Substitutions in a minibinder against an Alteromonadales porin family protein

The starting design was a helical minibinder of 69 residues, modelled lying across the strands of a porin family protein from Alteromonadales. All structures and outcomes here were computed rather than measured, with binding predicted from a model's score for the interface.

Target sequence: MKKFSMSLVAALSLCLPLTANANVQLGLGIDKGLGISAQIDNVQLFAGNDGVSLDYKFEQGTFKQNAPFSWYIAAGAYAGEHDYGLRVPFGIKLHFAKGWHLYGQLAPQLEMHDDDHRNDDDELQFGLSTAIGVRYSF

Starting binder sequence: DLYDKFEELLSDEDYEYGKYVVLFFFVVFEHQFGPKNPELREKFREFRRRVLNGEPLEVLEDFFDFLDR

The two are predicted to dock like this:
Amino acid sequence: MKKFSMSLVAALSLCLPLTANANVQLGLGIDKGLGISAQIDNVQLFAGNDGVSLDYKFEQGTFKQNAPFSWYIAAGAYAGEHDYGLRVPFGIKLHFAKGWHLYGQLAPQLEMHDDDHRNDDDELQFGLSTAIGVRYSF
Amino acid sequence: DLYDKFEELLSDEDYEYGKYVVLFFFVVFEHQFGPKNPELREKFREFRRRVLNGEPLEVLEDFFDFLDR
């Protein structure tokens, strides 16, 4: 509870200075565990019980001019409980109601795994992460 | 409501690309829930196979019926 409350306060504090001039979306998702998902313009943030991430969307568009589906490609970094690294998320958003969207994401990632004291695991690994969640656009 | 949006996508003249959107979400679901539940993993793999074989609307209906159980 205390760690969750501190994470929530930190996430909200990061969003407050930008809300006056930016497109802000906030929601819940499963990415680095269960947590808070946010988008501020082209910046995508997640903070959950298994870690945090920050991605920048450098490509995006729609599948069709009037369709409620859109796609994006981003690049970013994450820090988890057992690994940290870089990722390239590919996502699809579905705008299913006024102000609401669901998203799904596949992200190839380069992982640096933290070891315990007995093991030296300095190997970079290639992996795949996914995310799914719901956000509301202010 | 969600079903209606996916149905709209799959009923479009761009059927092939809508099929891949559905596949994308099934892959995400399998990755998220499959490791902890082998029955769900196999179910999502079955749904993907059926979508690839050309009947995505029926698969989508079955998926939403499965969720309602």

The binder's second helix formed most of the interface. Its Val21, Phe24, Phe25 and Val28 covered a hydrophobic surface around target Ile92, Gly104 and Leu106, while its His31 and Gln32 hydrogen-bonded to target Thr130. The first helix rested against target Phe69, Leu94 and Phe96. Each new design was made from the best binder so far, called the reference, and compared with it.

The first design combined Phe29Val and His31Ala and was inferior by the score. In the reference, binder Phe29 lay against target Ile132, and binder His31 hydrogen-bonded to target Thr130 and the backbone of Leu128. Alanine cannot make those side-chain bonds and valine has less reach, so either could have contributed. The variant could not be placed reliably on the target and was dropped.

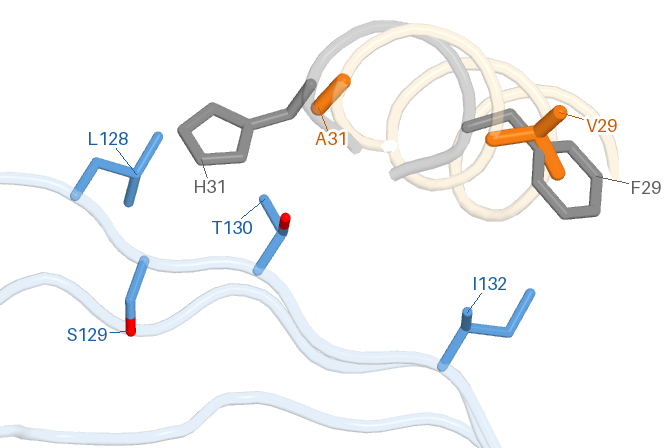
His31Ala and Phe29Val near target Leu128, Ser129, Thr130 and Ile132, with old side chains gray, new ones orange and target residues blue. Here and below, any dashes link polar atoms that lie close in one sampled model; a bond that most other predictions lack is treated as absent in the text.

Gly18Ile, Val21Ile and Arg48Phe together scored about level with the reference, which stayed in place. Binder Ile21 met the same target residues as valine had, Phe63, Phe69 and Ile92, suggesting room for a slightly larger branched side chain. Binder positions 18 and 48 had no lasting contact before or after. Elsewhere, binder Tyr17 and Phe25 gained contacts while the first helix lost some.

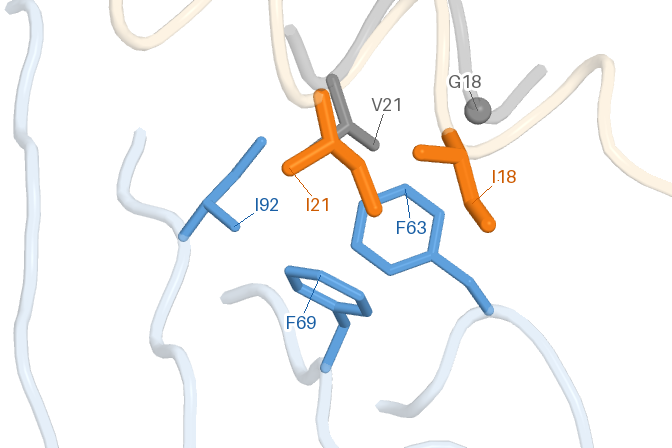
Val21Ile and Gly18Ile, with target Phe63, Phe69 and Ile92.

With Phe24Leu and His31Ser, the design was far inferior. Binder Phe24 had spread across target Phe90 to Ile92 and Gly104 to Leu106. Glycines leave a hollow on a sheet that a broad ring can fill, and leucine probably filled it less well. Serine may also have been too short for the histidine's hydrogen bonds, although no dependable pose emerged to confirm either idea.

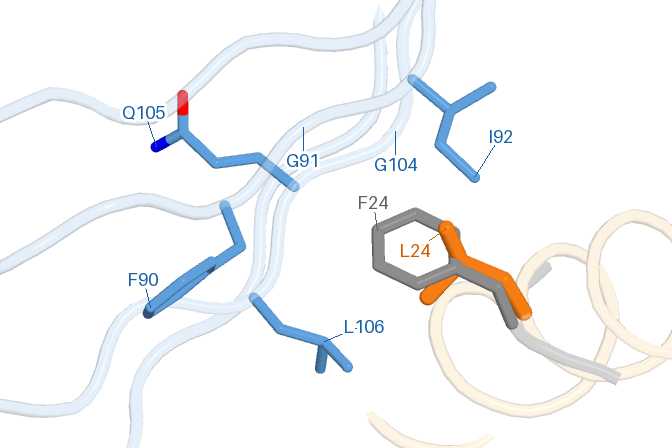
Phe24Leu laid onto the earlier design's pose, over target Phe90 to Ile92 and Gly104 to Leu106.

Leu2Met, Tyr17Val and Gln32Val gave a far inferior score, and the binder's position became uncertain. Binder Gln32 had hydrogen-bonded to the backbones of target Ile30 and Thr130 and to the threonine's side chain, which valine's side chain cannot do. Binder Leu2 had also touched target Leu94 and Phe96, and binder Tyr17 target Phe63, so the loss could not be assigned to one site.

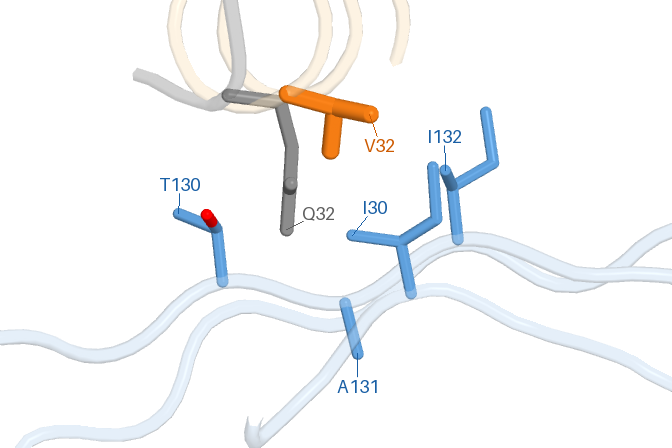
Gln32Val beside target Ile30, Thr130, Ala131 and Ile132.

The design carrying Asp12Ala, Val21Leu and Phe29Ile was inferior to the reference. It removed the charge behind a salt bridge to target Lys64 and reshaped the side chains facing target Ile92 and Ile132. Branching affects how a hydrophobic residue fits, but without a trustworthy model of this complex, a poor fit remained only a possibility.

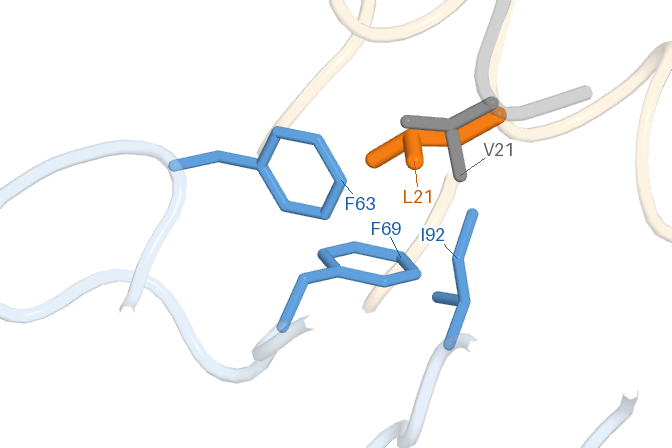
Val21Leu among target Phe63, Phe69 and Ile92.

Pairing Leu9Tyr with Phe25Asp proved far inferior by the score. Binder Leu9 had rested on target Phe69, and binder Phe25 on target Ile92 and Gly104. The variant found no convincing placement. A likely reason was the cost of stripping water from a charged aspartate on a nonpolar surface, though the bulkier tyrosine may have added to it.

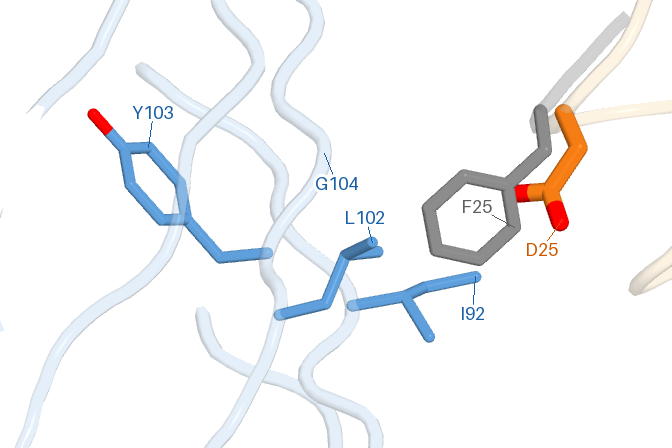
Phe25Asp laid onto the earlier design's pose, with target Ile92, Leu102, Tyr103 and Gly104.

Asp12Asn, Pro35Glu and Glu61Arg left the score essentially unchanged and were not kept. Binder Asn12 gave up the aspartate's salt bridge to target Lys64, and the other two positions made no regular contact in either form. That salt bridge therefore seemed dispensable, as charge pairs exposed to water often are.

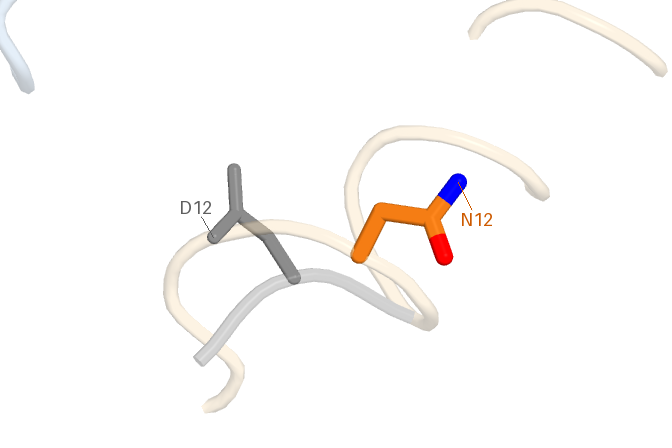
Asp12Asn with the old binder laid onto the new pose and no target residue near enough to draw.

Next came Phe6Tyr, Asp12Trp and His31Ser, an inferior combination. It added a hydroxyl to a ring that had lain against target Phe69 and Leu94, put a bulky residue in place of the partner of target Lys64, and again removed the histidine bonded to target Thr130. The new contacts could not be established, but the recurring loss of binder His31 made it a suspect.

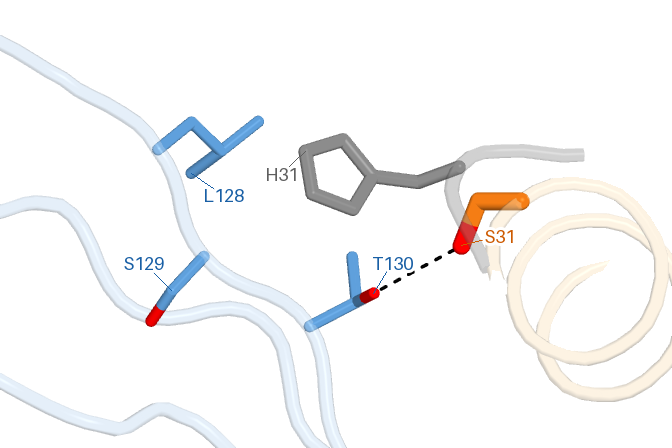
His31Ser beside target Leu128, Ser129 and Thr130.

Asp14Gln with Phe24Arg was far inferior by the score and yielded no reliable pose. Binder Asp14 had only grazed target Lys64, whereas binder Phe24 had covered the hollow at target Gly91 and Gly104. Arginine was the likelier cause, since it would bring a flexible, charged side chain between target Ile92 and Leu106.

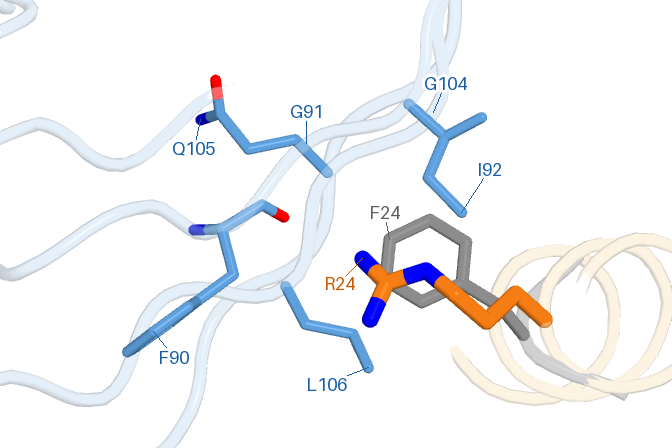
Phe24Arg laid onto the earlier design's pose, over target Phe90 to Ile92 and Gly104 to Leu106.

Asp1Ser and Phe29Leu produced a superior design, which became the reference. Binder Leu29 kept the contact with target Ile132, so an aromatic ring was not required there, and binder Ser1 lost the aspartate's faint touch on target Phe96. Binder Asp12 eased away from target Lys64, and binder Gln32 lost its bond to the backbone of target Ile30. Leucine may have suited the helix better, but no new contact explained the gain.

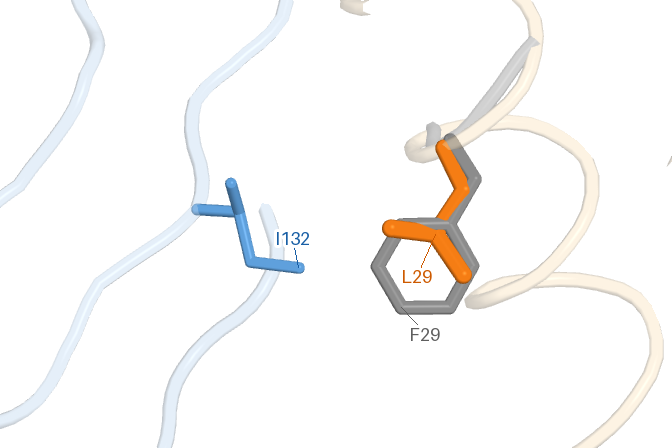
Phe29Leu against target Ile132.

Adding Asp12Asn and Arg69Gln was superior by the score, and both were carried forward. Neither new residue held a contact, and binder Asp12 had by then only brushed target Lys64. However, binder Leu2 and Phe6 now reached target Leu102, suggesting that the first helix had settled differently. Since Asp12Asn had earlier been part of a neutral design, it could not take the credit alone.

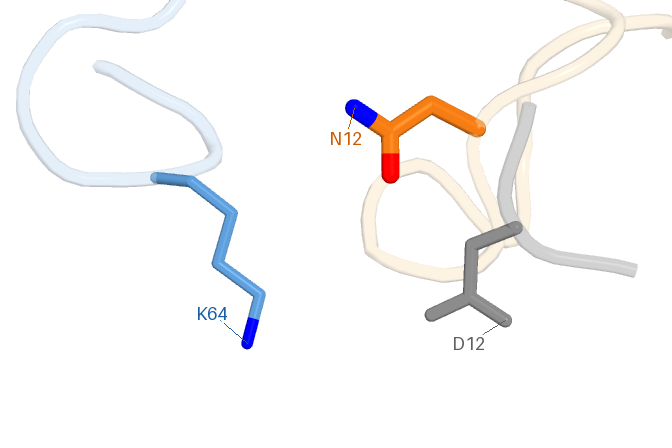
Asp12Asn near target Lys64.

The design with Phe25Tyr, Val27Asn and Leu29Phe was inferior and was set aside. Binder Tyr25 kept the ring's contacts, reached target Ile132 and added hydrogen bonds to the backbones of target Ile92 and Gly104. Meanwhile binder Asn27 lost the valine's contact with target Leu106, binder Phe6 left target Leu102, and the restored Phe29 still met target Ile132. Extra hydrogen bonds thus did not ensure a gain, perhaps because burying a hydroxyl has a cost and packing was lost elsewhere.

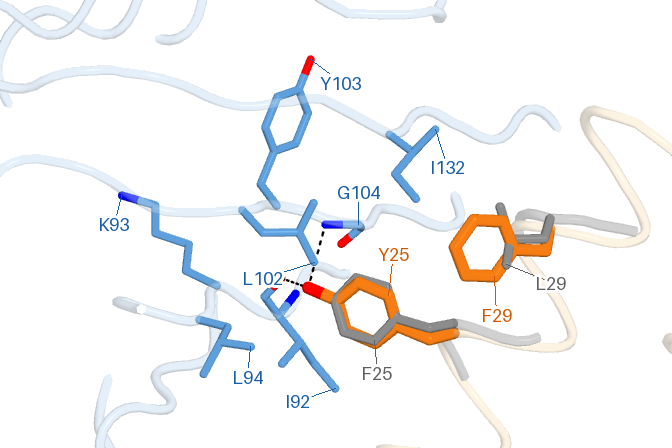
Phe25Tyr and Leu29Phe, with target Ile92 to Leu94, Leu102 to Gly104 and Ile132.

Glu8Lys, Gln32Leu and Gln69Arg made the design far inferior, with no well-defined placement. Of these binder positions only 32 had engaged the target, touching Ile30 and hydrogen-bonding to Thr130. Leucine is close to glutamine in size but lacks its amide. Together with the earlier valine, this suggested that the site needed polar bonding as well as bulk.

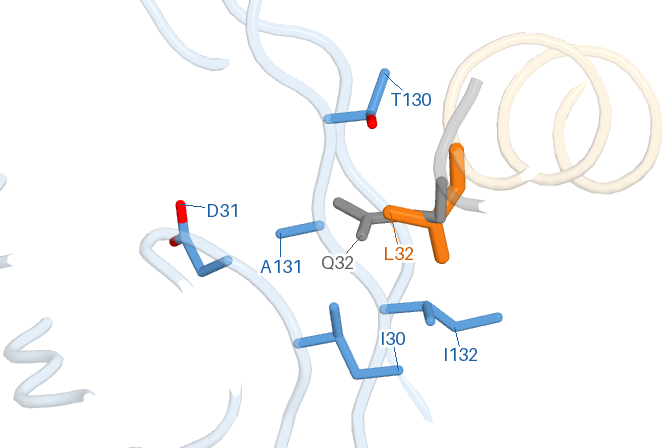
Gln32Leu among target Ile30, Asp31, Thr130, Ala131 and Ile132.

With Lys5Arg, Glu7Arg and Asp68Leu, the score was superior, and this design took over as the reference. Binder Lys5 had lain along target Leu94 and Phe96. Arginine kept both, reached target Pro68 and hydrogen-bonded to the backbone of target His95. Its long side chain and hydrogen-donating tip offered a plausible explanation, although binder positions 7 and 68, which stayed off the target, may have helped indirectly.

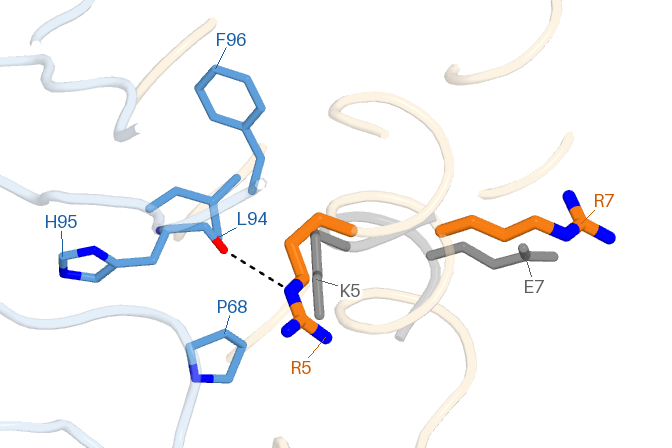
Lys5Arg and Glu7Arg, with target Pro68, Leu94, His95 and Phe96.

Ser11Arg plus His31Leu was far inferior to that reference. Binder position 11 had no stable contact either way. Binder Leu31 still touched target Thr130, but lost the histidine's hydrogen bonds to it and to the backbone of target Leu128, along with the packing against target Leu128 and Ser129. This was the clearest sign that hydrophobic contact alone probably could not replace the polar ring.

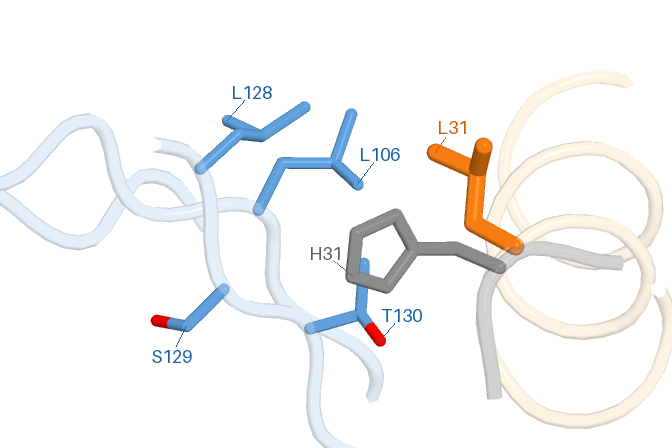
His31Leu beside target Leu106, Leu128, Ser129 and Thr130.

Leu2Arg, Phe25Tyr and Val27Lys together were far inferior by the score. Binder Leu2 had nestled against target Phe96 and Leu102, and binder Val27 against target Leu106, so two nonpolar contacts received positive charges. The ring over target Gly104 also gained a hydroxyl. The added polarity probably suited this surface poorly, though the modelled arrangement was too uncertain to show how.

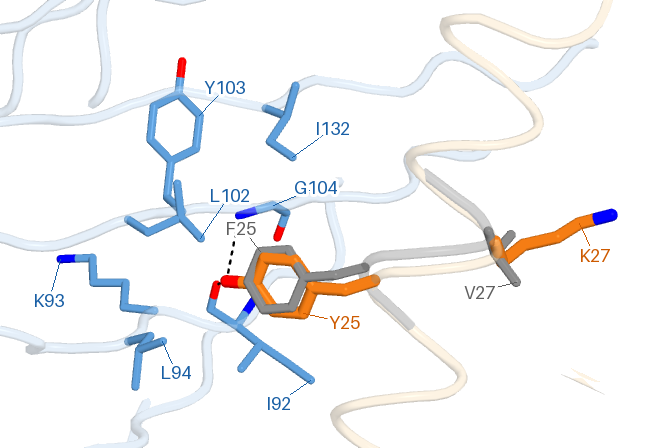
Phe25Tyr and Val27Lys, with target Ile92 to Leu94, Leu102 to Gly104 and Ile132.

Asp14Asn, Arg48Phe and Val59Ala gave a superior design and a new reference. Binder position 14 exchanged a backbone hydrogen bond with target Lys64 for a glancing contact with target Gln65, while positions 48 and 59 remained uninvolved. On the second helix, Phe25 gained target Leu94, Val28 gained target Ile132, and Gln32 regained the backbone of target Ile30. Binder Val27 and His31 lost target Leu106 and Leu128, respectively. The benefit may have come from a shift in seating that could not be traced to one substitution.

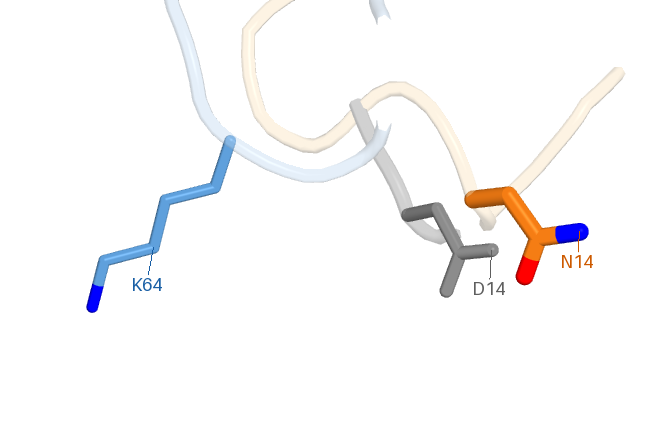
Asp14Asn near target Lys64.

The combination of Arg5Lys, Tyr17Lys and Phe25Thr was far inferior and could not be positioned with confidence. It removed the arginine bonded to target His95, the tyrosine against target Phe63, and the ring spanning target Ile92, Leu94 and Leu102 to Gly104. Earlier references had tolerated lysine at binder position 5, so the lost aromatic rings seemed the likelier cause, with threonine too small to cover the same surface.

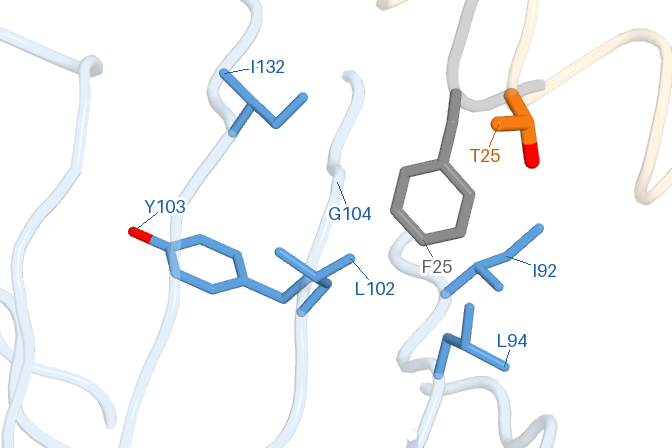
Phe25Thr among target Ile92, Leu94, Leu102, Tyr103, Gly104 and Ile132.

The best design overall was therefore the reference carrying Asp1Ser, Lys5Arg, Glu7Arg, Asp12Asn, Asp14Asn, Phe29Leu, Arg48Phe, Val59Ala, Asp68Leu and Arg69Gln. It was far superior to the start by the score, and its interface was predicted with confidence.

Final binder sequence: SLYDRFRELLSNENYEYGKYVVLFFFVVLEHQFGPKNPELREKFREFFRRVLNGEPLEALEDFFDFLLQ

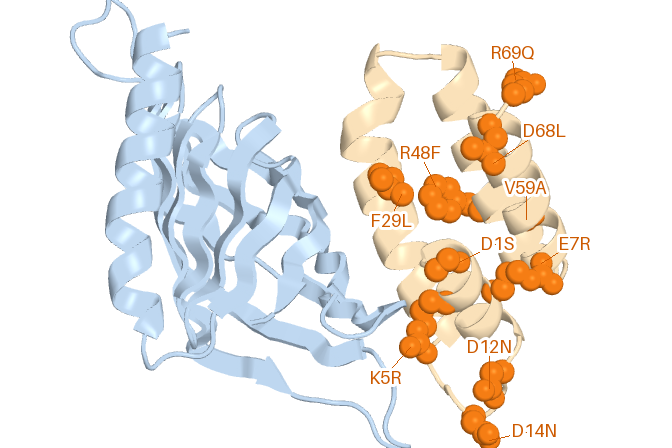
The whole final complex, with the target pale blue, the binder pale orange and side chains that differ from the start as orange spheres.

Against this target, the predictions favored a hydrophobic center with hydrogen bonds at its edges. Binder positions 24 and 25 did best as phenylalanines, lying over target Gly91, Ile92 and Gly104. Around them, the favored binder had valine at 21, where isoleucine was also tolerated, and Val28 and Leu29 toward target Ile132. Its Leu2, Phe6 and Leu9 covered the patch around target Leu94 and Leu102, and its Tyr15 and Tyr17 met target Ala67 to Phe69 and Phe63, respectively. At the edges, the predictions favored binder His31 and Gln32 for bonding to target Thr130, and binder Arg5 for reaching the backbone of target His95. The salt bridge to target Lys64 appeared unnecessary.

Because the substitutions came in groups, these preferences remained inferences. The predictions disfavored designs that put charged or more polar side chains on the hydrophobic face, shrank the rings at binder positions 24 and 25, or replaced binder His31 or Gln32 with short or nonpolar residues.